Swapping side chains in an antibody against a Bowdeniella nasicola protein

The target is the DUF3263 domain-containing protein from Bowdeniella nasicola: MGELSEVEQAMLRFESQYWRLAGAKERAIRETFDVTSTEYYLHLARLIDRPEAMAAHPMTVKKLLNERDSRARSRARRQRVDVNR

The starting antibody Fv, with its heavy chain (HC) and light chain (LC) each numbered sequentially: VH: EVKLQQSGAELARPGTSVKLSCKASGYDFLEHSTQWIKQRPGQGLEWIGAVNANFEISRFSQKFKGKATLTADKSSSTAYMQLSSLSSEDSAVYFCARYPDYDDSDGYFTFAYWGQGTSVTVSA VL: DIVMTQSQKFMSTSIGDRVSITCKASQNIGKYLAWYQQKPGQSPKLLIYSASTRHTGVPDRFIGSESGTDFTLTISNMQSEDLADYFCQQSRSSPLAFGAGTKLELK

All structures here are computed models, and all binding outcomes are predictions drawn from them, not measurements.

The first mutant carries HC D103A and LC S94A: a worse binder, by prediction. Position 103 in CDR-H3 has no steady target contact before or after, and position 94 in CDR-L3 only grazes target D34 either way. Elsewhere, HC Q35 loses its hydrogen bond to target E31, so the cost may be indirect. The starting design remains the current lead.

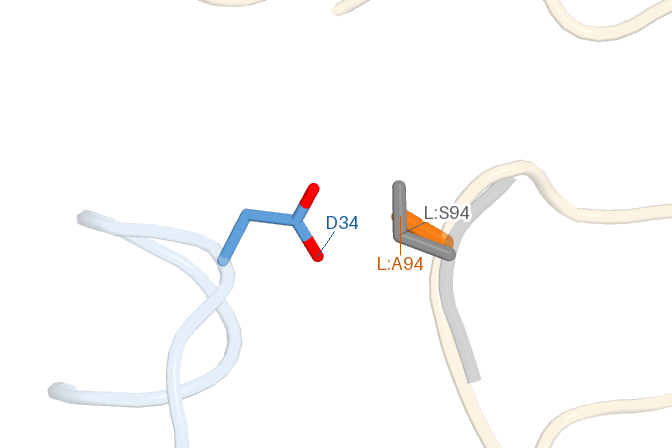
LC S94A beside target D34, with the old side chain gray, the new one orange and target residues blue. These views use one predicted model apiece and draw its polar contacts as dashes; a bond that most other predictions lack is treated as absent in the text.

The predicted effect of HC F55M, S58Y and S105R is strongly detrimental. In the current lead, HC F55 in CDR-H2 rests against target F14, Q17 and W19 and makes a backbone hydrogen bond with target R13, while both serines are peripheral. The mutant cannot be placed reliably. Flexible methionine may replace a flat ring poorly, or the enlarged neighbors may crowd the interface.

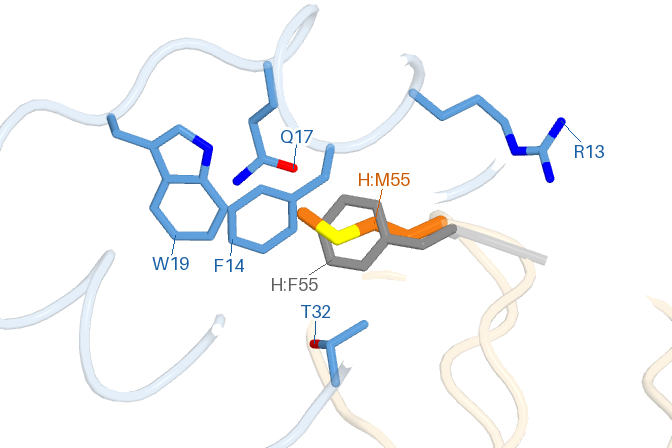
HC F55M overlaid on the earlier pose, with target R13, F14, Q17 and W19.

With HC F55Y and S105P, the antibody should bind far less avidly than the current lead. Again no dependable complex emerges. Tyrosine keeps the ring but adds a hydroxyl that the aromatic patch may not accommodate. Proline, at a position that just brushes target R27, could instead distort CDR-H3.

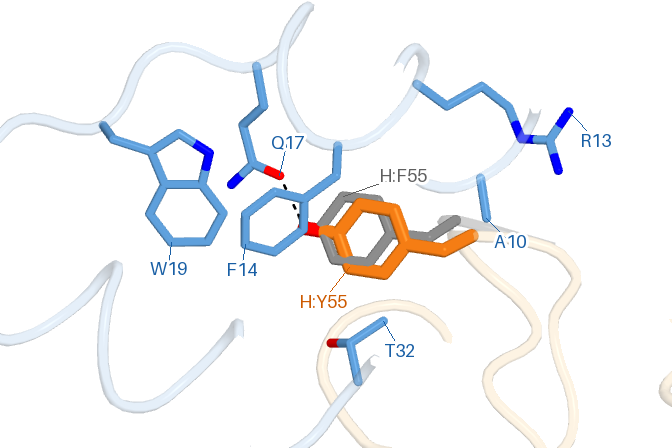
HC F55Y among target R13, F14, Q17 and W19.

LC S93L with S94F: a better binder in the model. Leucine skims target R30 as serine did, but phenylalanine now lies against target E31 and D34. HC Y102 in CDR-H3 also gains contact with target W19 and A24 and a backbone hydrogen bond with target R27. The larger side chains plausibly fill space and help seat the neighboring loop, though neither can be credited alone. This mutant becomes the current lead.

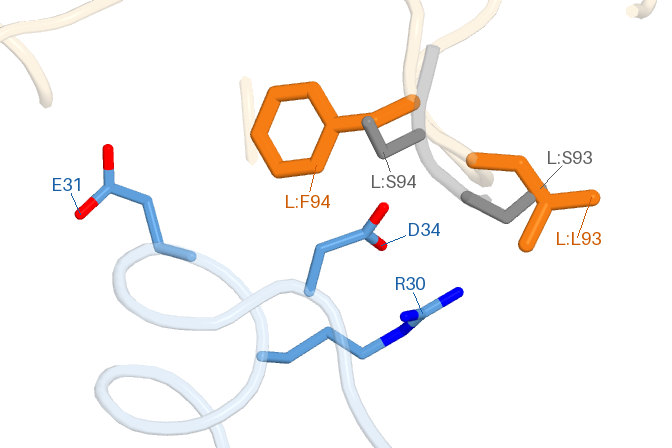
LC S93L and S94F near target R30, E31 and D34.

The computed effect of HC N54Q, HC I57V and LC L93F is very unfavorable, and the binding geometry becomes uncertain. In the current lead, HC N54 hydrogen-bonds to target Q17, and HC I57 fits against the hydrophobic target residues V7, A10 and F33. Lengthening the amide and trimming the isoleucine could upset CDR-H2, although the new LC ring near target R30 may also contribute.

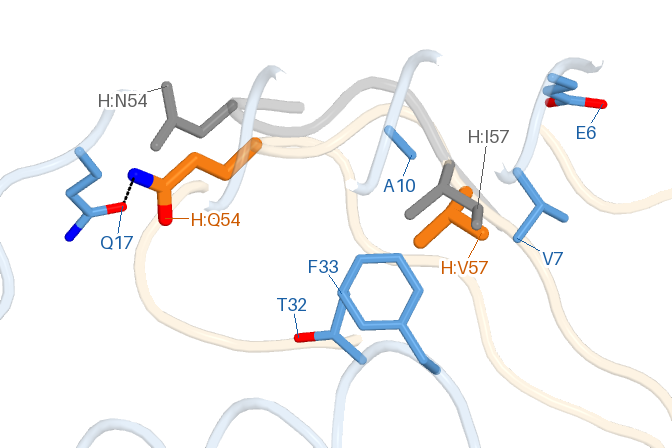
HC I57V and N54Q with target V7, A10, Q17 and F33.

The mutant with HC S33Y and S58T is expected to bind much more weakly than the current lead. HC S33 in CDR-H1 normally hydrogen-bonds to target E31, whereas HC S58 merely brushes target E6. With no trustworthy model of the complex, one can only infer that tyrosine is too large for the serine's place.

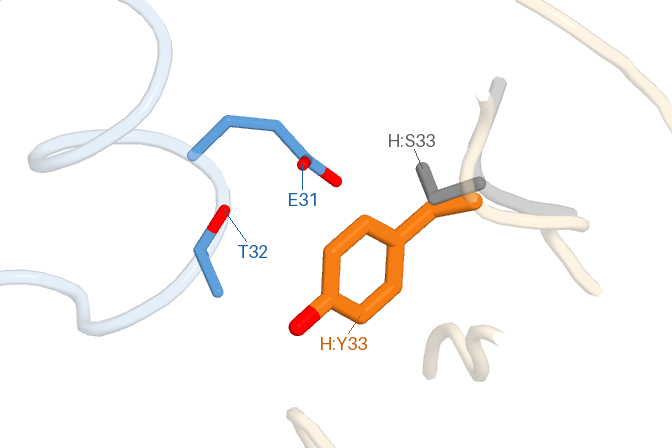
HC S33Y overlaid on the earlier pose, near target E31 and T32.

HC R59K with LC L93I: a much worse binder, as modeled. The CDR-H2 arginine contacts target F33, forms a salt bridge with target D34 and hydrogen-bonds to the backbone of target E31. Lysine keeps the backbone bond but loses F33 and D34, and HC Y102 loses its hydrogen bonds to target R27 and E31. LC position 93 stays marginal. Charge alone seems insufficient, since arginine's broad guanidinium can engage several partners at once.

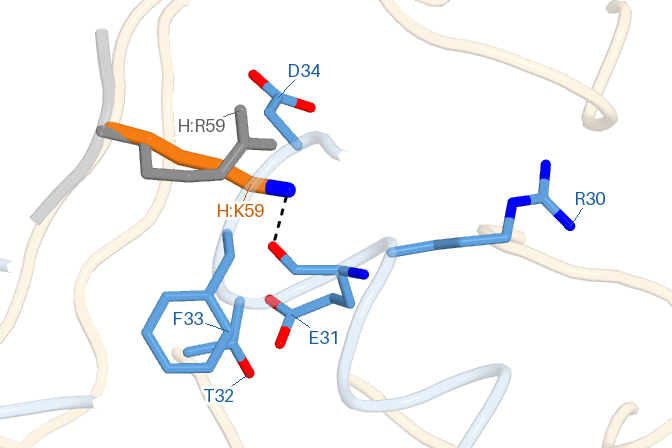
HC R59K beside target E31, F33 and D34.

The effect of HC S33F, HC I57V and LC F94G is predicted to be severely detrimental. Together they remove the serine hydroxyl that bonds to target E31, shrink the side chain facing target V7, A10 and F33, and delete the ring against target E31 and D34. No reliable arrangement results. Crowding at HC 33 is again a suspect, but the swaps cannot be separated.

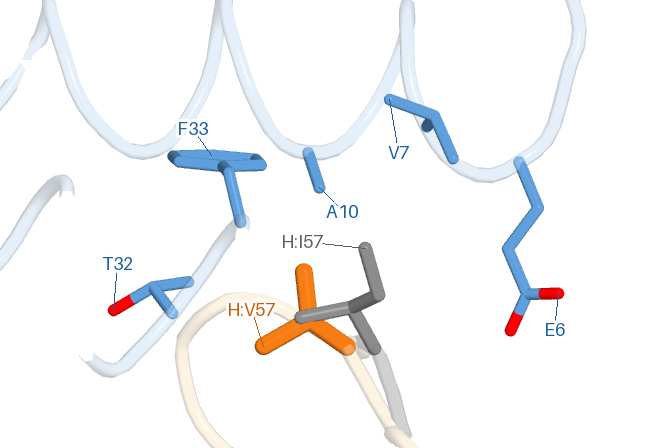
HC I57V overlaid on the earlier pose, with target V7, A10 and F33.

With HC L30D, F55Q and E56G, binding should be far weaker than for the current lead. HC L30 has no steady contact, but HC F55 covers target R13, F14, Q17 and W19, and HC E56 forms a salt bridge with that R13. The mutant finds no convincing placement, perhaps because it gives up both a hydrophobic ring and a charge pair.

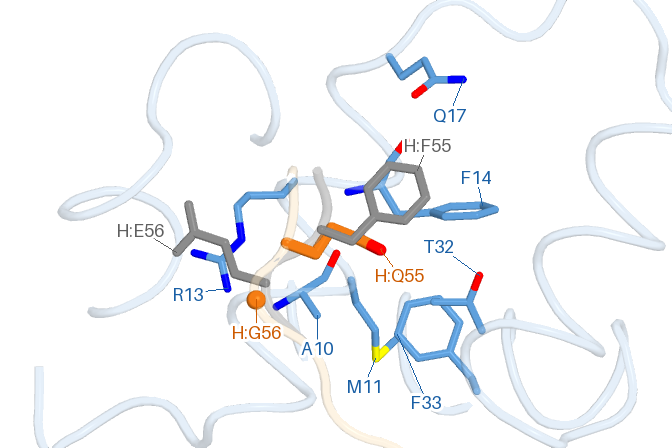
HC F55Q and E56G overlaid on the earlier pose, near target R13, F14 and Q17.

HC E31Q, Y99F and A112H: a better predicted binder. The new CDR-H1 glutamine lightly touches target Q17. In CDR-H3, HC F99 meets target E31 as tyrosine did, and HC H112 makes no steady contact. HC Y108 takes over from HC Y102 in hydrogen-bonding to target E31, and HC R59 gains a bond to the backbone of target R30, while LC F94 leaves target D34. The benefit may lie in this rearrangement. All three swaps enter the current lead.

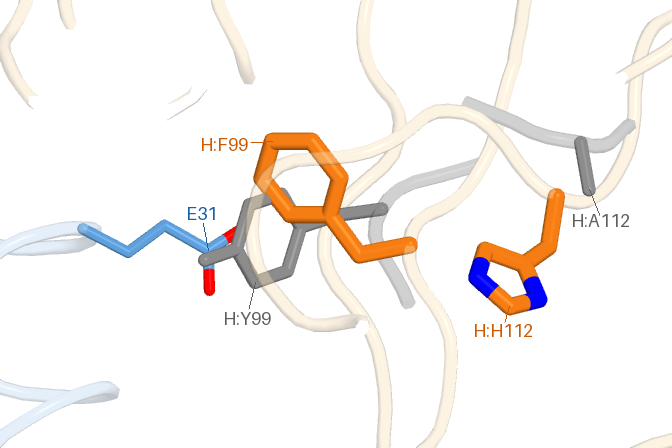
HC Y99F and A112H, shown with target E31.

The modeled effect of the reversion HC Q31E, together with HC I57V, is detrimental. Glutamate loses the light touch on target Q17. Valine retains target A10 but no longer reaches V7 or F33, suggesting that isoleucine's extra carbon helps fill this hydrophobic patch. Either swap could account for the decline.

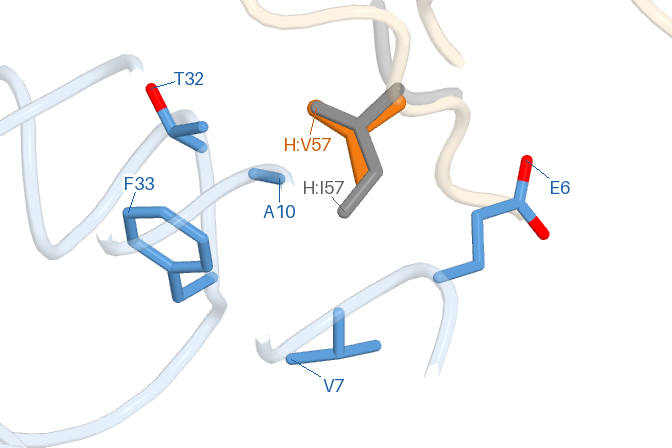
HC I57V facing target V7, A10 and F33.

The antibody with HC I57H, S105W and F109W should bind much less tightly than the current lead. Histidine gains hydrogen bonds to target E6 and the T32 backbone but loses V7, and HC W105 reaches target G23. HC W109 keeps target R27 and R30 but loses E31, and HC S33 and Y108 no longer hydrogen-bond to that glutamate. New peripheral contacts apparently cannot pay for disruption around target E31.

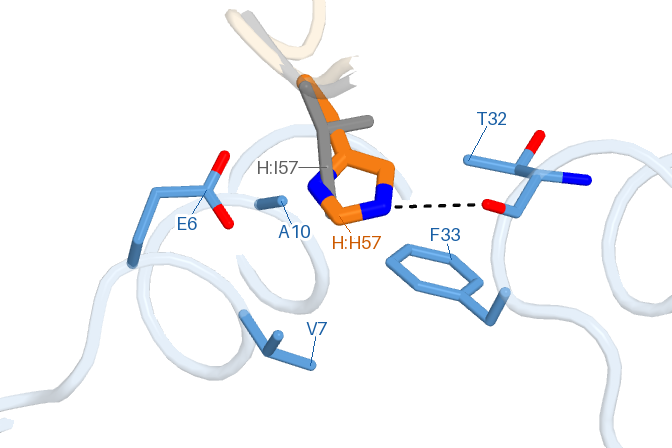
HC I57H among target E6, V7, A10, T32 and F33.

HC Q31T, Y102F and F109E: a far worse binder, computationally. Threonine has no steady contact, while HC F102 keeps the tyrosine's contacts and adds target E31. The likelier problem is HC 109, where a ring spanning target R27, R30 and E31 becomes an acid with only a salt bridge to R30. HC Y108 also disengages from target E31.

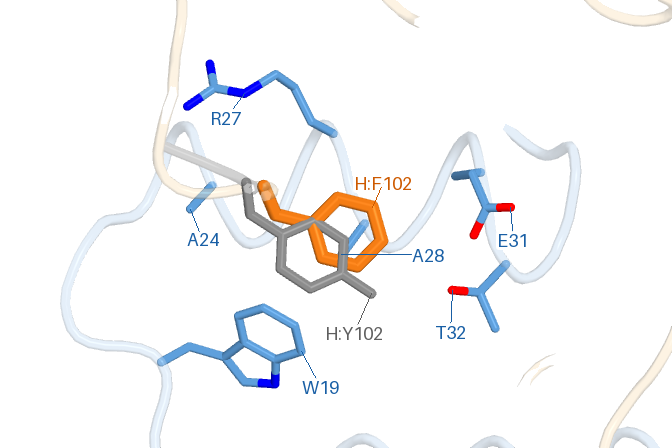
HC Y102F with target W19, A24, R27, A28 and E31.

Reverting with HC Q31E and F99Y has a detrimental predicted effect. Tyrosine still meets target E31, but HC 31 leaves target Q17, HC R59 loses its bond to the target R30 backbone, and HC F109 slips off target R27. HC H112 remains, so it seems unable to sustain the earlier gain without one or both of its companions.

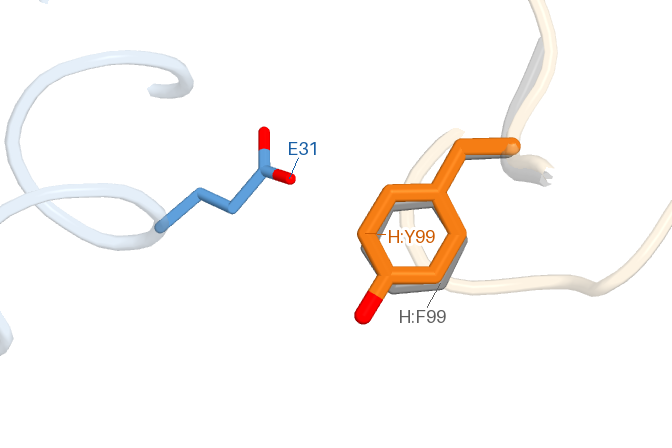
HC F99Y next to target E31.

The mutant with HC E56W and F109D is expected to bind far less avidly than the current lead. Tryptophan touches target R13 but cannot form the salt bridge. Aspartate pairs with target R30 yet loses R27 and E31, and HC Y108 again lets go of E31. An acid at HC 109 may be repelled by that glutamate, and it offers little surface to the arginines' long stems.

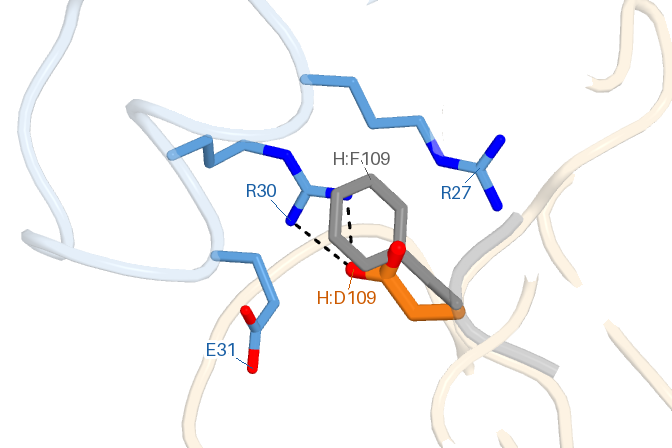
HC F109D near target R27, R30 and E31.

HC S33L with F55L: a much worse binder, by prediction. HC L33 touches target E31 but has no hydroxyl to bond with it. HC L55 keeps target R13 and F14 but loses Q17, W19 and the backbone hydrogen bond. HC E56 also loses target R13, and HC I57 loses target V7, suggesting that CDR-H2 as a whole sits less well.

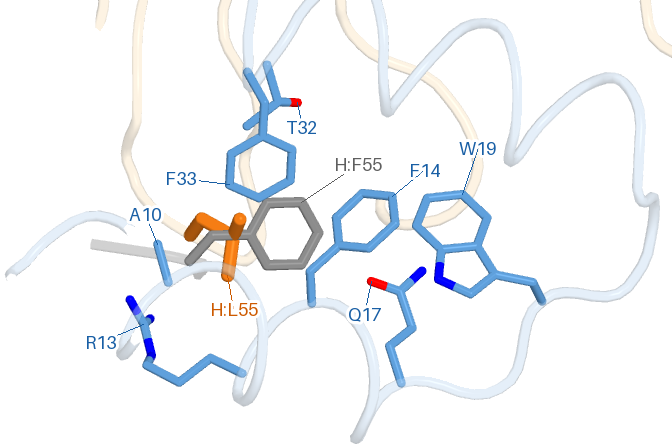
HC F55L with target R13, F14, Q17 and W19.

The computed effect of HC N54G and LC F94G is roughly neutral. The hydrogen bond from HC 54 to target Q17 disappears, as does the LC ring's contact with target E31. HC Y108 loses its bond to that glutamate, while HC R59 shifts toward target T32 and F33. The contacts do not explain this tolerance, but neither swapped side chain appears essential here. The current lead stays.

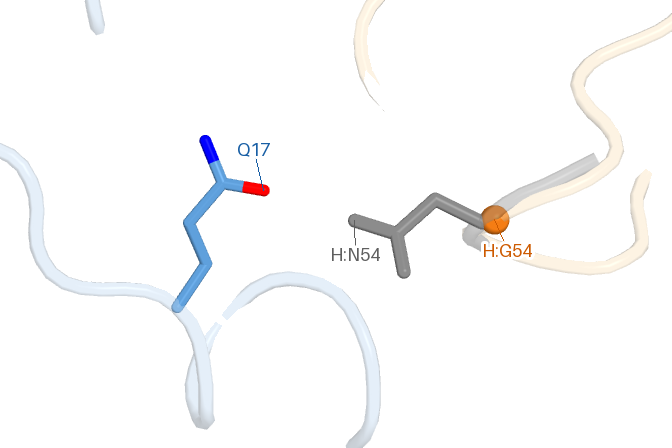
HC N54G beside target Q17.

The best design carries LC S93L and S94F with HC E31Q, Y99F and A112H. It has a confidently modeled interface and is predicted to bind far better than the start.

Its sequence is: VH: EVKLQQSGAELARPGTSVKLSCKASGYDFLQHSTQWIKQRPGQGLEWIGAVNANFEISRFSQKFKGKATLTADKSSSTAYMQLSSLSSEDSAVYFCARFPDYDDSDGYFTFHYWGQGTSVTVSA VL: DIVMTQSQKFMSTSIGDRVSITCKASQNIGKYLAWYQQKPGQSPKLLIYSASTRHTGVPDRFIGSESGTDFTLTISNMQSEDLADYFCQQSRLFPLAFGAGTKLELK

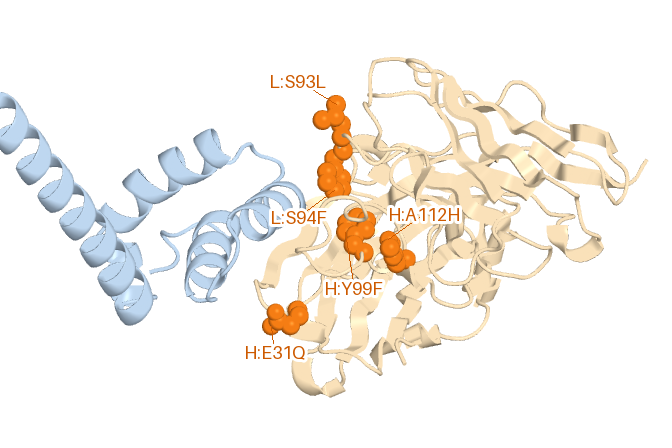
The final complex, target pale blue and binder pale orange, with side chains that differ from the start as orange spheres.

The predictions favor a binder that surrounds target E31 with hydrogen-bond donors, from HC S33, Q35 and Y108, and aromatic rings, from HC F99 and F109. They favor arginine at HC 59 to hold target D34 and the nearby backbone, and an aromatic at HC 102 against target W19, A24 and A28. In CDR-H2 they favor phenylalanine at 55 for target F14 and W19, glutamate at 56 for target R13, and isoleucine at 57 for target V7, A10 and F33.

Mutants with bulk at HC 33, acids at HC 109, lysine at HC 59 or any tested replacement at HC 55 or 57 all fare worse in the models, although each carries other swaps too. The predicted gains come from keeping those anchors and adjusting their surroundings, with larger hydrophobic side chains in CDR-L3 and the combined changes at HC 31, 99 and 112.